The target is a nuclear transport factor 2 family protein from Flavobacterium.

Target sequence: MKSSDTKESSIRAVLTNYFNGIYNGDVPLLQSVFYSQAIIGFDLSGETHFKTLNQYLEGVKNRKSPKELGEEFKMKIISLEIINNTAMAKVQVPIFEYDYYDFLSLIVVDGKWVISNKLASKVN

Starting nanobody, numbered sequentially along the chain: QVQLQESGGGLVQAGGSLRLSCAASGSVPDVLLSTWYRQAPGKQREWVATMLRSGRVKYASSVEGRFTLSRDNAKNTVYLQMNSLKPEDTAVYYCNLQTRAIDYWGQGTQVTVSS

Co-folded model of the target and the binder:
């Protein structure tokens, strides 16, 4: 299949922007891929923490990016499941010498695919 | 609640050295980045150096070769050794520990380098 308008193609573009947003510390790009009221959760060694999108983006803004710190881009999509206008993705986000995995929920808002939920944990 | 406290600032003549400490009140799990920033009056905060998990450090070009960032995990402390100090290094120095979920900031310690 060839189409930039397919659901899968659109979702993969959002996920690519998510990866590039993180890798480059690109706050406007990261903001663009999230629903404004997205729920962002972290498992920090067995403790559950939640951030608003603005809190998450402040953290990104106030740090050197993985690129600036000389890290290789190693982010990738592990799996993607699509049901109508909803989707779930498992992605790998190796940054700052940690091996992170994110579960991302996506939905269509105003004709645009956005990440509505992010849950992240490390495996190493 | 973990808190950070900077110390070791003061007045020093140009060419001198200072060692800043950033002590955490307890262990912080999963620290991504240990960073020093500095801010001179009326200026924006400037990045100085960042240490990654492995202990690898990246420095701002203005301080590379003069400053050394290190840590002592047993004491929950990060250090900034500042050598060959210049008047331009005069600032409040802030310690930052960043995890995936929480940013920890110290209150800052003043460094004044006289000519």
């Amino acid at each position: 299949m060839k189409s930039s308008d397919t659901k899968e193609s659109s979702i993969r573009a959002v996920l690519t922007n998510y990866f590039n947003g993180i890798y480059n510390g690109d706050v406007p790009l990261l903001q663009s891929v999230f629903y404004s009221q997205a729920i962002i959760g972290f498992d920090l060694s067995g403790e559950t923490h939640f951030k608003t999108l603005n809190q998450y983006l402040e953290g990104v803004k106030n740090r050197k990016s993985p690129k600036e710190l000389g890290e290789e881009f190693k982010m990738k999509i592990i799996s993607l499941e699509i049901i109508n206008n909803t989707a779930m993705a498992k992605v790998q986000v190796p940054i700052f010498e940690y091996d992170y995995y994110d579960f991302l929920s996506l939905i269509v808002v105003d004709g645009k695919w956005v990440i509505s939920n992010k849950l992240a944990s490390k495996v190493n | 609640q973990v808190q950070l406290q900077e110390s070791g600032g003061g007045l020093v003549q140009a060419g001198g050295s200072l060692r800043l400490s950033c002590a955490a009140s307890g262990s912080v799990p999963d620290v991504l980045l240990s960073t020093w920033y500095r801010q001179a009056p009326g200026k924006q905060r400037e990045w100085v150096a960042t240490m990654l998990r492995s202990g690898r450090v990246k420095y701002a070009s203005s301080v590379e070769g003069r400053f050394t960032l290190s840590r002592d995990n047993a004491k929950n402390t990060v250090y900034l050794q500042m050598n060959s100090l210049k008047p331009e290094d005069t600032a409040v120095y802030y310690c930052n520990l960043q995890t995936r979920a929480i940013d920890y900031w110290g209150q800052g310690t003043q460094v004044t380098v006289s000519s």

All structures and changes in binding described here are computed predictions, not experimental observations.

The first design carries Arg53Tyr/Ala101Thr. In the binder's CDR2, Arg53 hydrogen-bonds to the target's Glu97 and rests against Tyr98, while Ala101 in CDR3 touches the target's His49 and makes a backbone hydrogen bond to Lys51. Predicted affinity is much lower. The new residues keep the contacts with Tyr98 and His49 but lose the hydrogen bonds, and either mutation could be responsible.

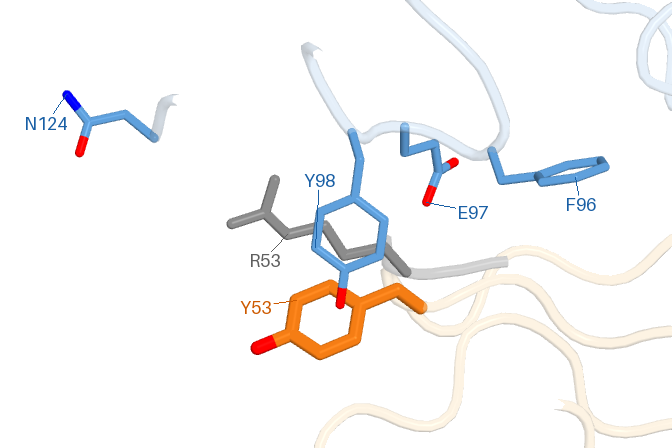
Arg53Tyr near the target's Glu97 and Tyr98, with the old side chain in gray, the new one in orange and target residues in blue. Each close-up shows one of several predicted models, with close polar atoms joined by dashes; the description keeps to bonds found in a majority of the models.

Thr50Val, again made on the starting sequence, replaces a CDR2 residue that lies against the target's Leu69. Computed binding is essentially unchanged, and the mutation is not kept. Valine only grazes Leu69, but it is close to threonine in shape, and the lost hydroxyl apparently contributes little.

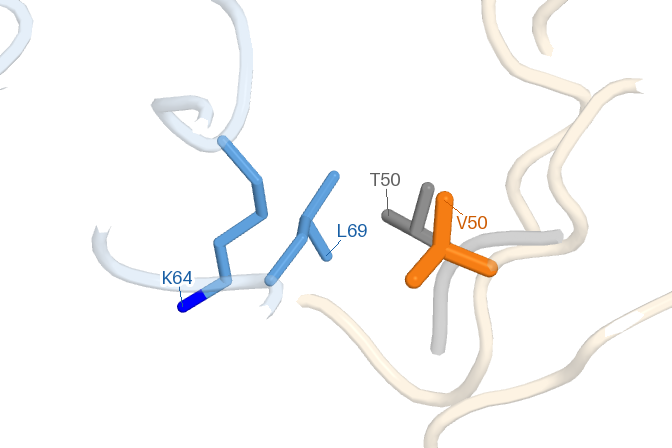
Thr50Val beside the target's Lys64 and Leu69.

Ser54Leu alters a CDR2 residue that hydrogen-bonds to the target's Glu97 through both backbone and side chain. The design ranks about level with the start, which remains the reference. Leucine retains the backbone bond and leans on Glu97, suggesting that the serine hydroxyl is replaceable.

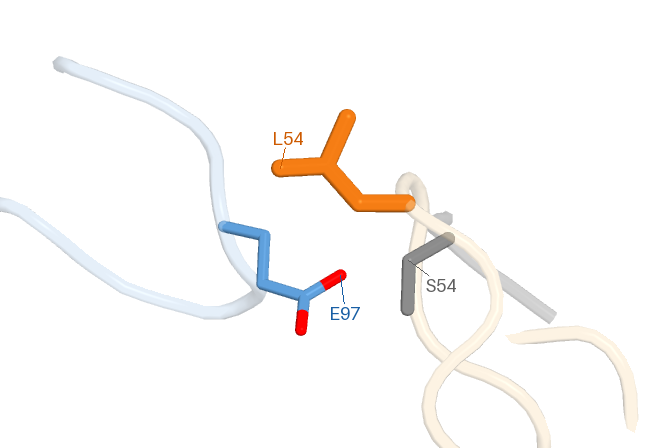
Ser54Leu beside the target's Glu97.

Arg53Ser/Arg100Phe removes two arginines: one bonded to the target's Glu97, and one in CDR3 that lies on the target's Phe42 and Tyr100, near the like charge of Lys118. Predicted affinity holds steady, and neither mutation is adopted. Ser53 still bonds to Glu97, and Phe100 adds contact with the target's Ala120 while removing the charge conflict. However, the binder's Val31 loses its backbone bond to the target's Tyr98, so gains and losses may cancel.

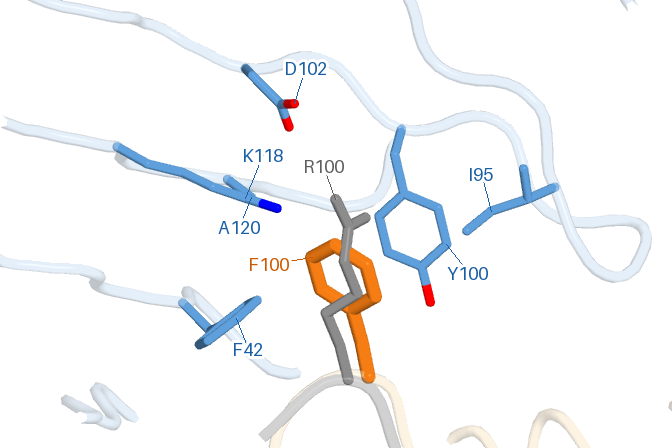
Arg100Phe with the target's Phe42, Tyr100, Lys118 and Ala120.

Arg100Lys/Ala101Arg changes neighboring CDR3 residues, which contact the target's Phe42 and Tyr100, and His49 and Lys51, respectively. Predicted affinity increases, making this the best design so far. Lys100 keeps both aromatic contacts, adds the target's Leu44 and takes over the backbone bond to Lys51, while Arg101 lies along His49. The broader packing may outweigh the positive charges near Lys100, though the gain cannot be assigned to either mutation alone.

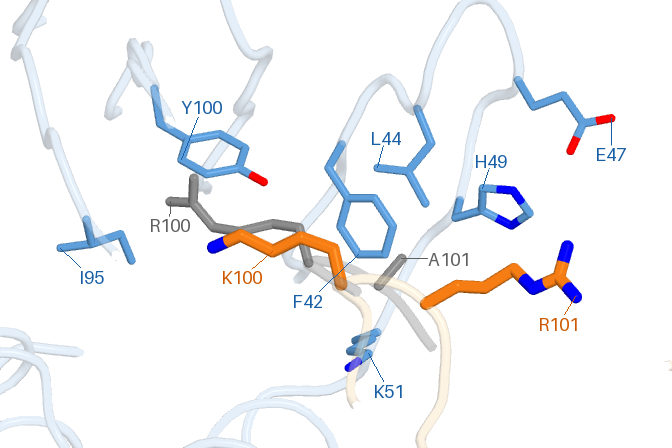
Arg100Lys/Ala101Arg with the target's Phe42, Leu44, His49, Lys51 and Tyr100.

On this new background, Leu33Glu puts a charge in CDR1 where leucine nestles against the target's Leu69 and Phe96. Computed binding goes down sharply. The complex cannot be modelled with confidence, so the new contacts are unknown, but a carboxylate would probably pay heavily for shedding water between two hydrophobic side chains.

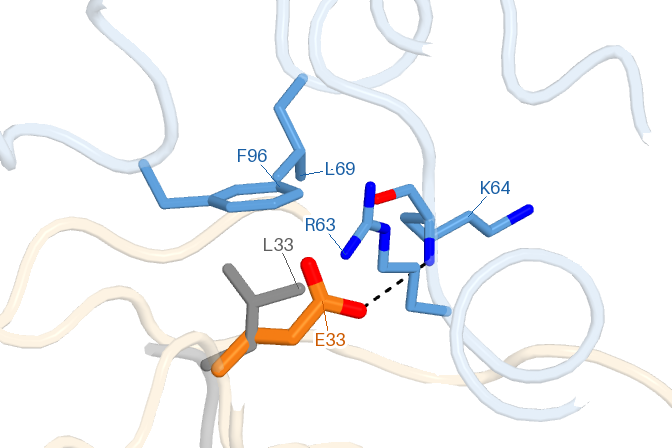
Leu33Glu with the target's Arg63, Leu69 and Phe96.

Leu33Phe offers the same target residues, Leu69 and Phe96, an aromatic ring in place of leucine. This design ranks far worse, and again no reliable binding arrangement emerges. Hydrophobicity alone seems insufficient here, with the site probably also demanding leucine's size and shape. Leu33 stays.

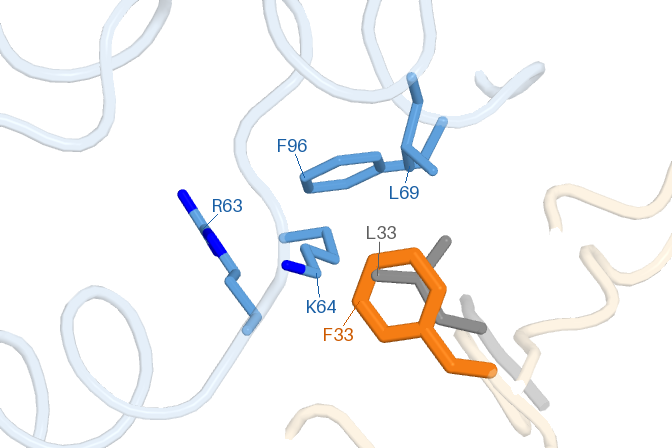
Leu33Phe with the target's Arg63, Leu69 and Phe96.

Arg53Ser is next made alone, shortening a residue that touches the target's Glu97 and Tyr98 and forms a backbone bond to Glu97. Predicted affinity is far lower than for the best design so far. Serine keeps only the Tyr98 contact, and the binder's Asp30, Val31 and Leu32 each lose an interaction, although Arg101 gains a salt bridge to the target's Glu47. The earlier design containing Ser53 held level with a different CDR3, so the cost appears to depend on context.

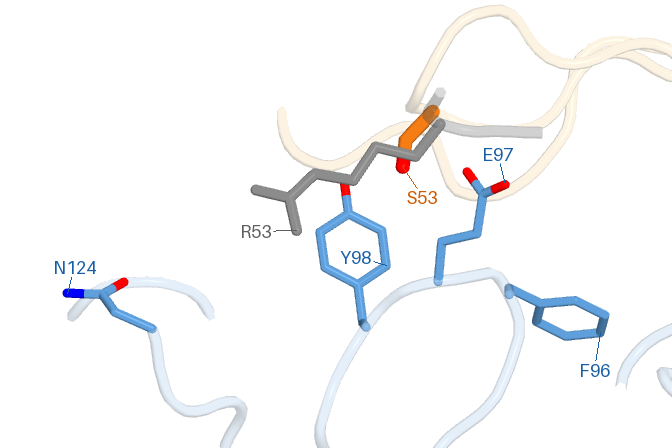
Arg53Ser with the target's Phe96, Glu97 and Tyr98.

Leu32Ile moves the branch point of a CDR1 side chain that contacts three target aromatics: Phe96, Tyr98 and Tyr100. Predicted affinity decreases, and the mutation is dropped. Isoleucine reaches only Phe96, and the binder's Asp30 no longer lies against the target's Lys122. Branching next to the backbone seems a poor way to span this cluster.

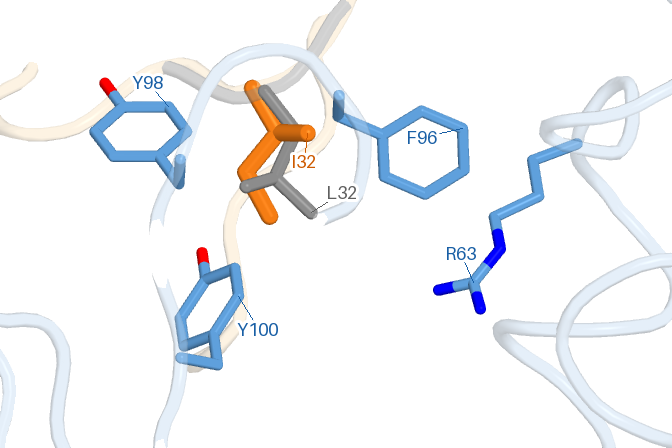
Leu32Ile with the target's Phe96, Tyr98 and Tyr100.

Arg101His replaces the CDR3 arginine lying along the target's His49. The design ranks much worse, so arginine is retained. Histidine still touches His49 and even adds a backbone bond to the target's Lys51, so the contacts do not explain the loss. Arginine's length or its charge, with the target's Glu47 nearby, may matter.

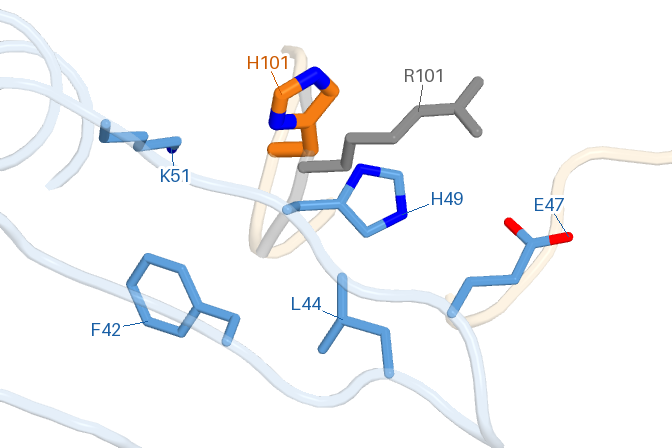
Arg101His with the target's Glu47, His49 and Lys51.

Leu32Asn introduces a polar amide where leucine meets the target's Phe96, Tyr98 and Tyr100. There is a large fall in predicted affinity. Asparagine stays against Phe96 and Tyr98 and hydrogen-bonds to Tyr100, but that bond from a short, neutral side chain apparently does not make up for losing leucine.

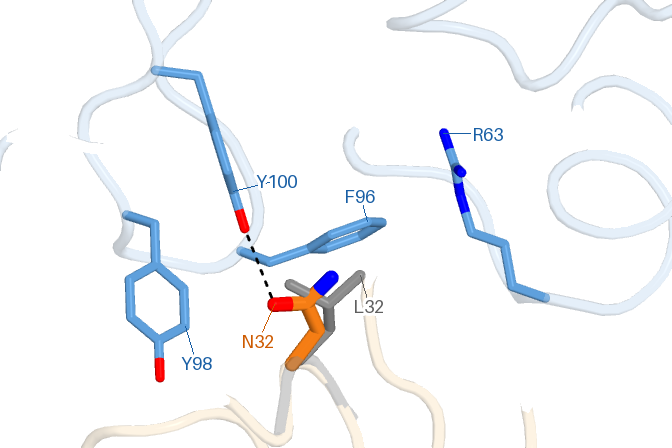
Leu32Asn with the target's Phe96, Tyr98 and Tyr100.

Arg56Tyr/Asp103Glu pairs a CDR2 mutation with one in CDR3. Arg56 forms a salt bridge with the target's Glu97 and a hydrogen bond to the backbone of Leu69, whereas Asp103 has no stable partner on the target. Computed binding goes down steeply, and both mutations are discarded. Tyr56 merely brushes its two neighbors, and Glu103 grazes the target's Asn62. Losing arginine's polar bonds is a plausible cause, but the two effects are not separated.

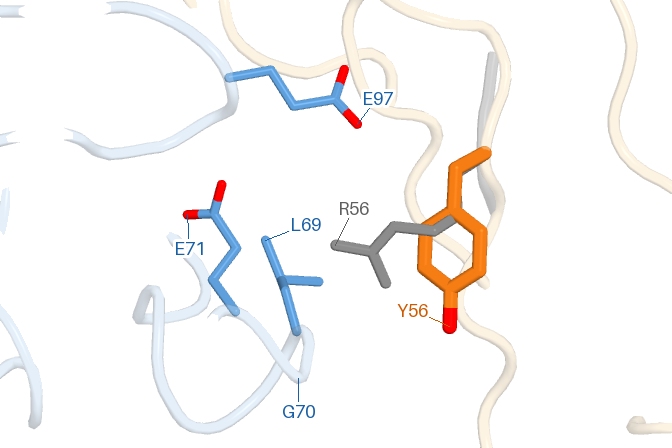
Arg56Tyr with the target's Leu69 and Glu97.

Thr50Ile places a larger, nonpolar residue where threonine touches the target's Leu69. Predicted affinity is about the same, and Thr50 stays. Isoleucine also reaches the target's Lys64, while the binder's Leu32 trades contact with the target's Tyr100 for Arg63. Together with the valine result, this suggests a tolerant position with little to gain from added hydrophobicity.

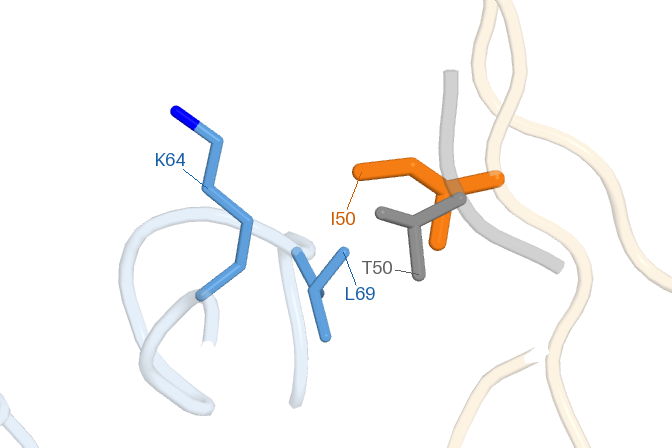
Thr50Ile beside the target's Lys64 and Leu69.

Arg53Asn substitutes a short amide for the arginine that spans the target's Glu97 and Tyr98. The design ranks worse and is set aside. Asparagine touches and hydrogen-bonds to Tyr98 but gives up Glu97, including the backbone bond. Serine loses that bond on this background too, which suggests that anchoring to Glu97 matters more than relieving arginine's proximity to the target's positive Lys122.

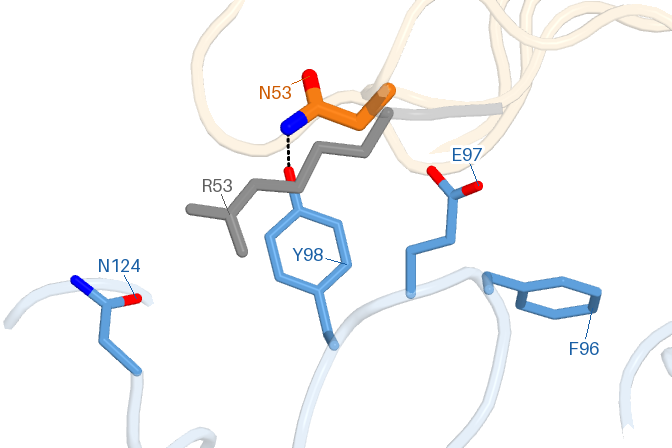
Arg53Asn with the target's Glu97 and Tyr98.

Leu32Glu brings a negative charge to the position that contacts the target's Phe96, Tyr98 and Tyr100. Predicted affinity is higher, and this becomes the best design so far. Glutamate lies against Phe96 and Tyr98 and hydrogen-bonds to Tyr100. Asparagine makes the same contacts, so they alone cannot explain the gain. The longer chain may position the bond better, and the charge may suit a surface bearing Arg63 and several lysines, although Glu32 forms no salt bridge.

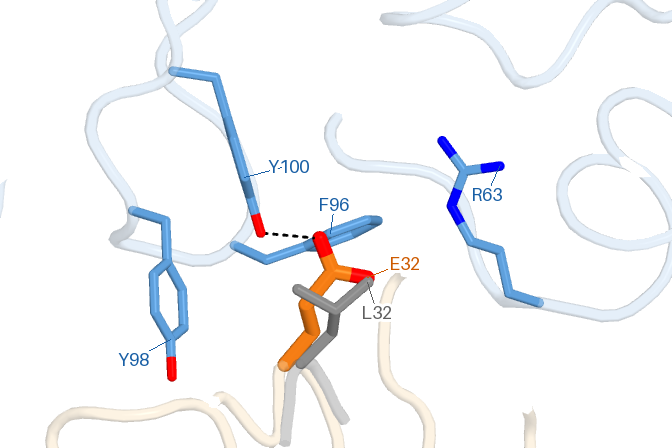
Leu32Glu with the target's Arg63, Phe96, Tyr98 and Tyr100.

Glu32Val then exchanges that glutamate, with its bond to the target's Tyr100, for a small hydrophobic residue. Predicted affinity decreases greatly, so Glu32 is kept. Valine touches the target's Phe96 and Tyr98 but cannot make the bond. The binder's Asp30 also stops resting on the target's Lys122, as it does with isoleucine here, consistent with branching near the backbone disturbing CDR1.

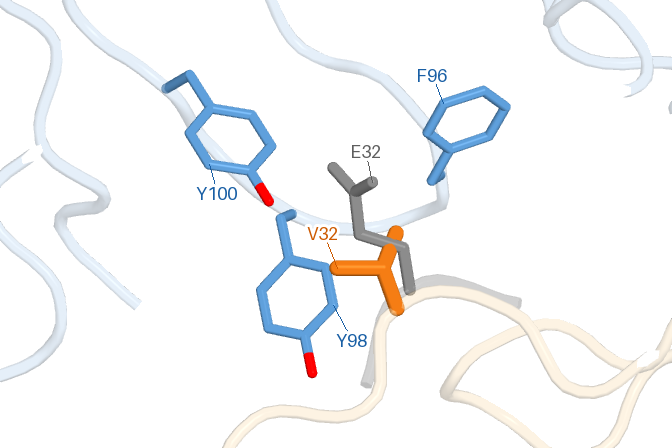
Glu32Val with the target's Phe96, Tyr98 and Tyr100.

Ser54Lys places a positive charge where serine makes two hydrogen bonds to the target's Glu97. Computed binding shows no real change, and serine remains. Like leucine, lysine preserves the backbone bond and rests against Glu97, and it forms no salt bridge. The backbone seems to be what counts at this position.

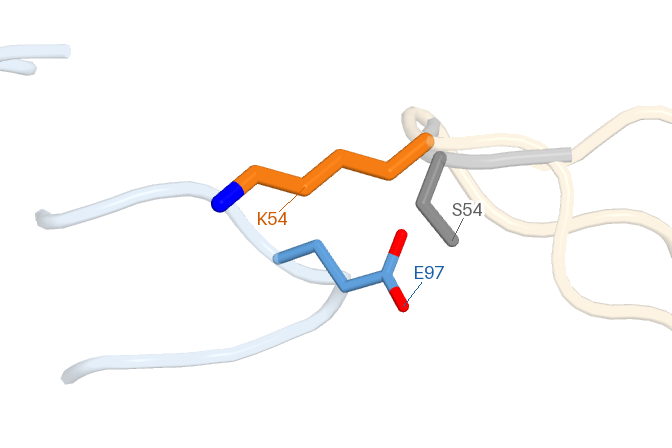
Ser54Lys beside the target's Glu97.

Leu52Asn makes a CDR2 residue polar where it fits against the target's Glu71, Phe96 and Glu97. The design ranks far worse and is not carried forward. Asparagine gains a hydrogen bond to Glu97 but loses all of leucine's packing, and the binder's Arg53 loses bonds to the target's Glu97 and Asn124. Leucine probably both covers Phe96 and holds the loop in place.

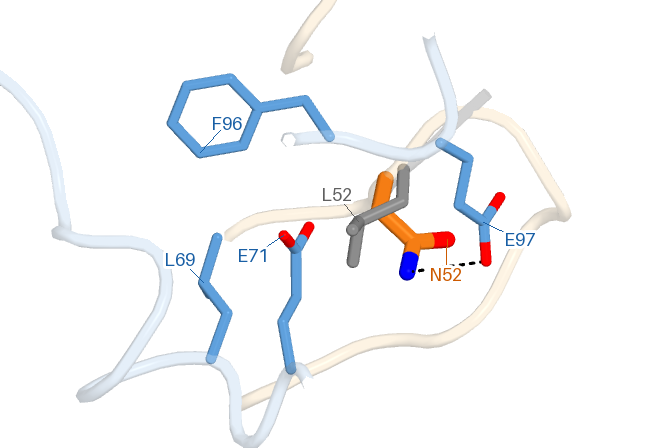
Leu52Asn with the target's Glu71, Phe96 and Glu97.

Gln98Asn removes one methylene from a CDR3 residue that presses against the target's Arg63. Predicted affinity increases, and the mutation is kept. Asn98 only skims the target's Asn62 and Arg63, while the binder's Leu33 gains contact with Arg63. The shorter side chain may give Arg63 room to settle against that leucine.

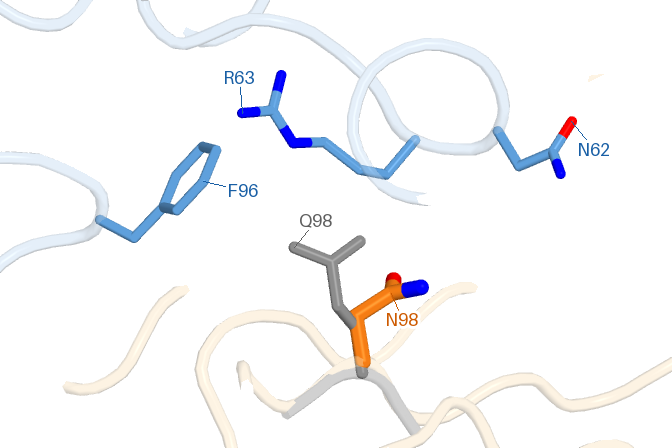
Gln98Asn with the target's Asn62, Arg63 and Phe96.

This design is the best overall. It carries Leu32Glu/Gln98Asn/Arg100Lys/Ala101Arg, its interface is modelled with confidence, and its predicted affinity is much higher than that of the starting nanobody.

Final sequence: QVQLQESGGGLVQAGGSLRLSCAASGSVPDVELSTWYRQAPGKQREWVATMLRSGRVKYASSVEGRFTLSRDNAKNTVYLQMNSLKPEDTAVYYCNLNTKRIDYWGQGTQVTVSS

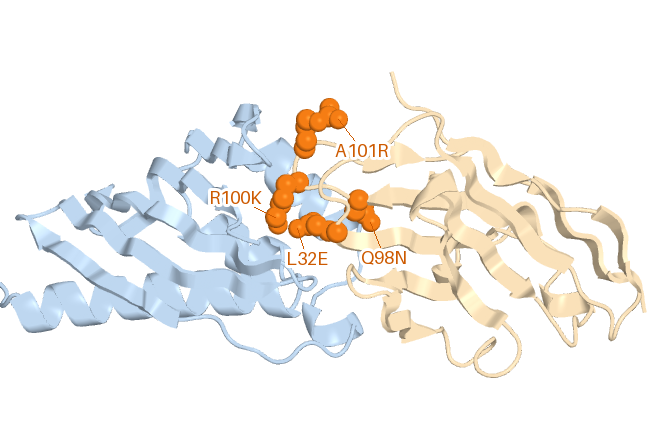
The final complex, with the target in pale blue, the binder in pale orange and the side chains that differ from the start as orange spheres.

For this target, the predictions favor leucines at binder positions 33 and 52, covering the target's Leu69 and Phe96. Glutamate is the preferred residue tested at position 32, where it lies along the target's aromatic cluster and bonds to Tyr100. Nearby, the binder's Asp30 keeps a salt bridge to the target's Lys122. Around the target's Glu97, the predictions favor the binder's Arg53 and, less certainly, Arg56. In CDR3 they favor the shorter amide at position 98 and the Lys100/Arg101 pair, facing the target's Phe42, Leu44, Tyr100 and His49.

Binder positions 50 and 54 accept the substitutions tried without predicted benefit. The choices to avoid are glutamate or phenylalanine at 33; asparagine at 52; isoleucine, valine or asparagine at 32; short replacements for Arg53 on their own; and histidine at 101. An added hydrogen bond does not by itself raise predicted affinity, especially when it costs well-fitted packing.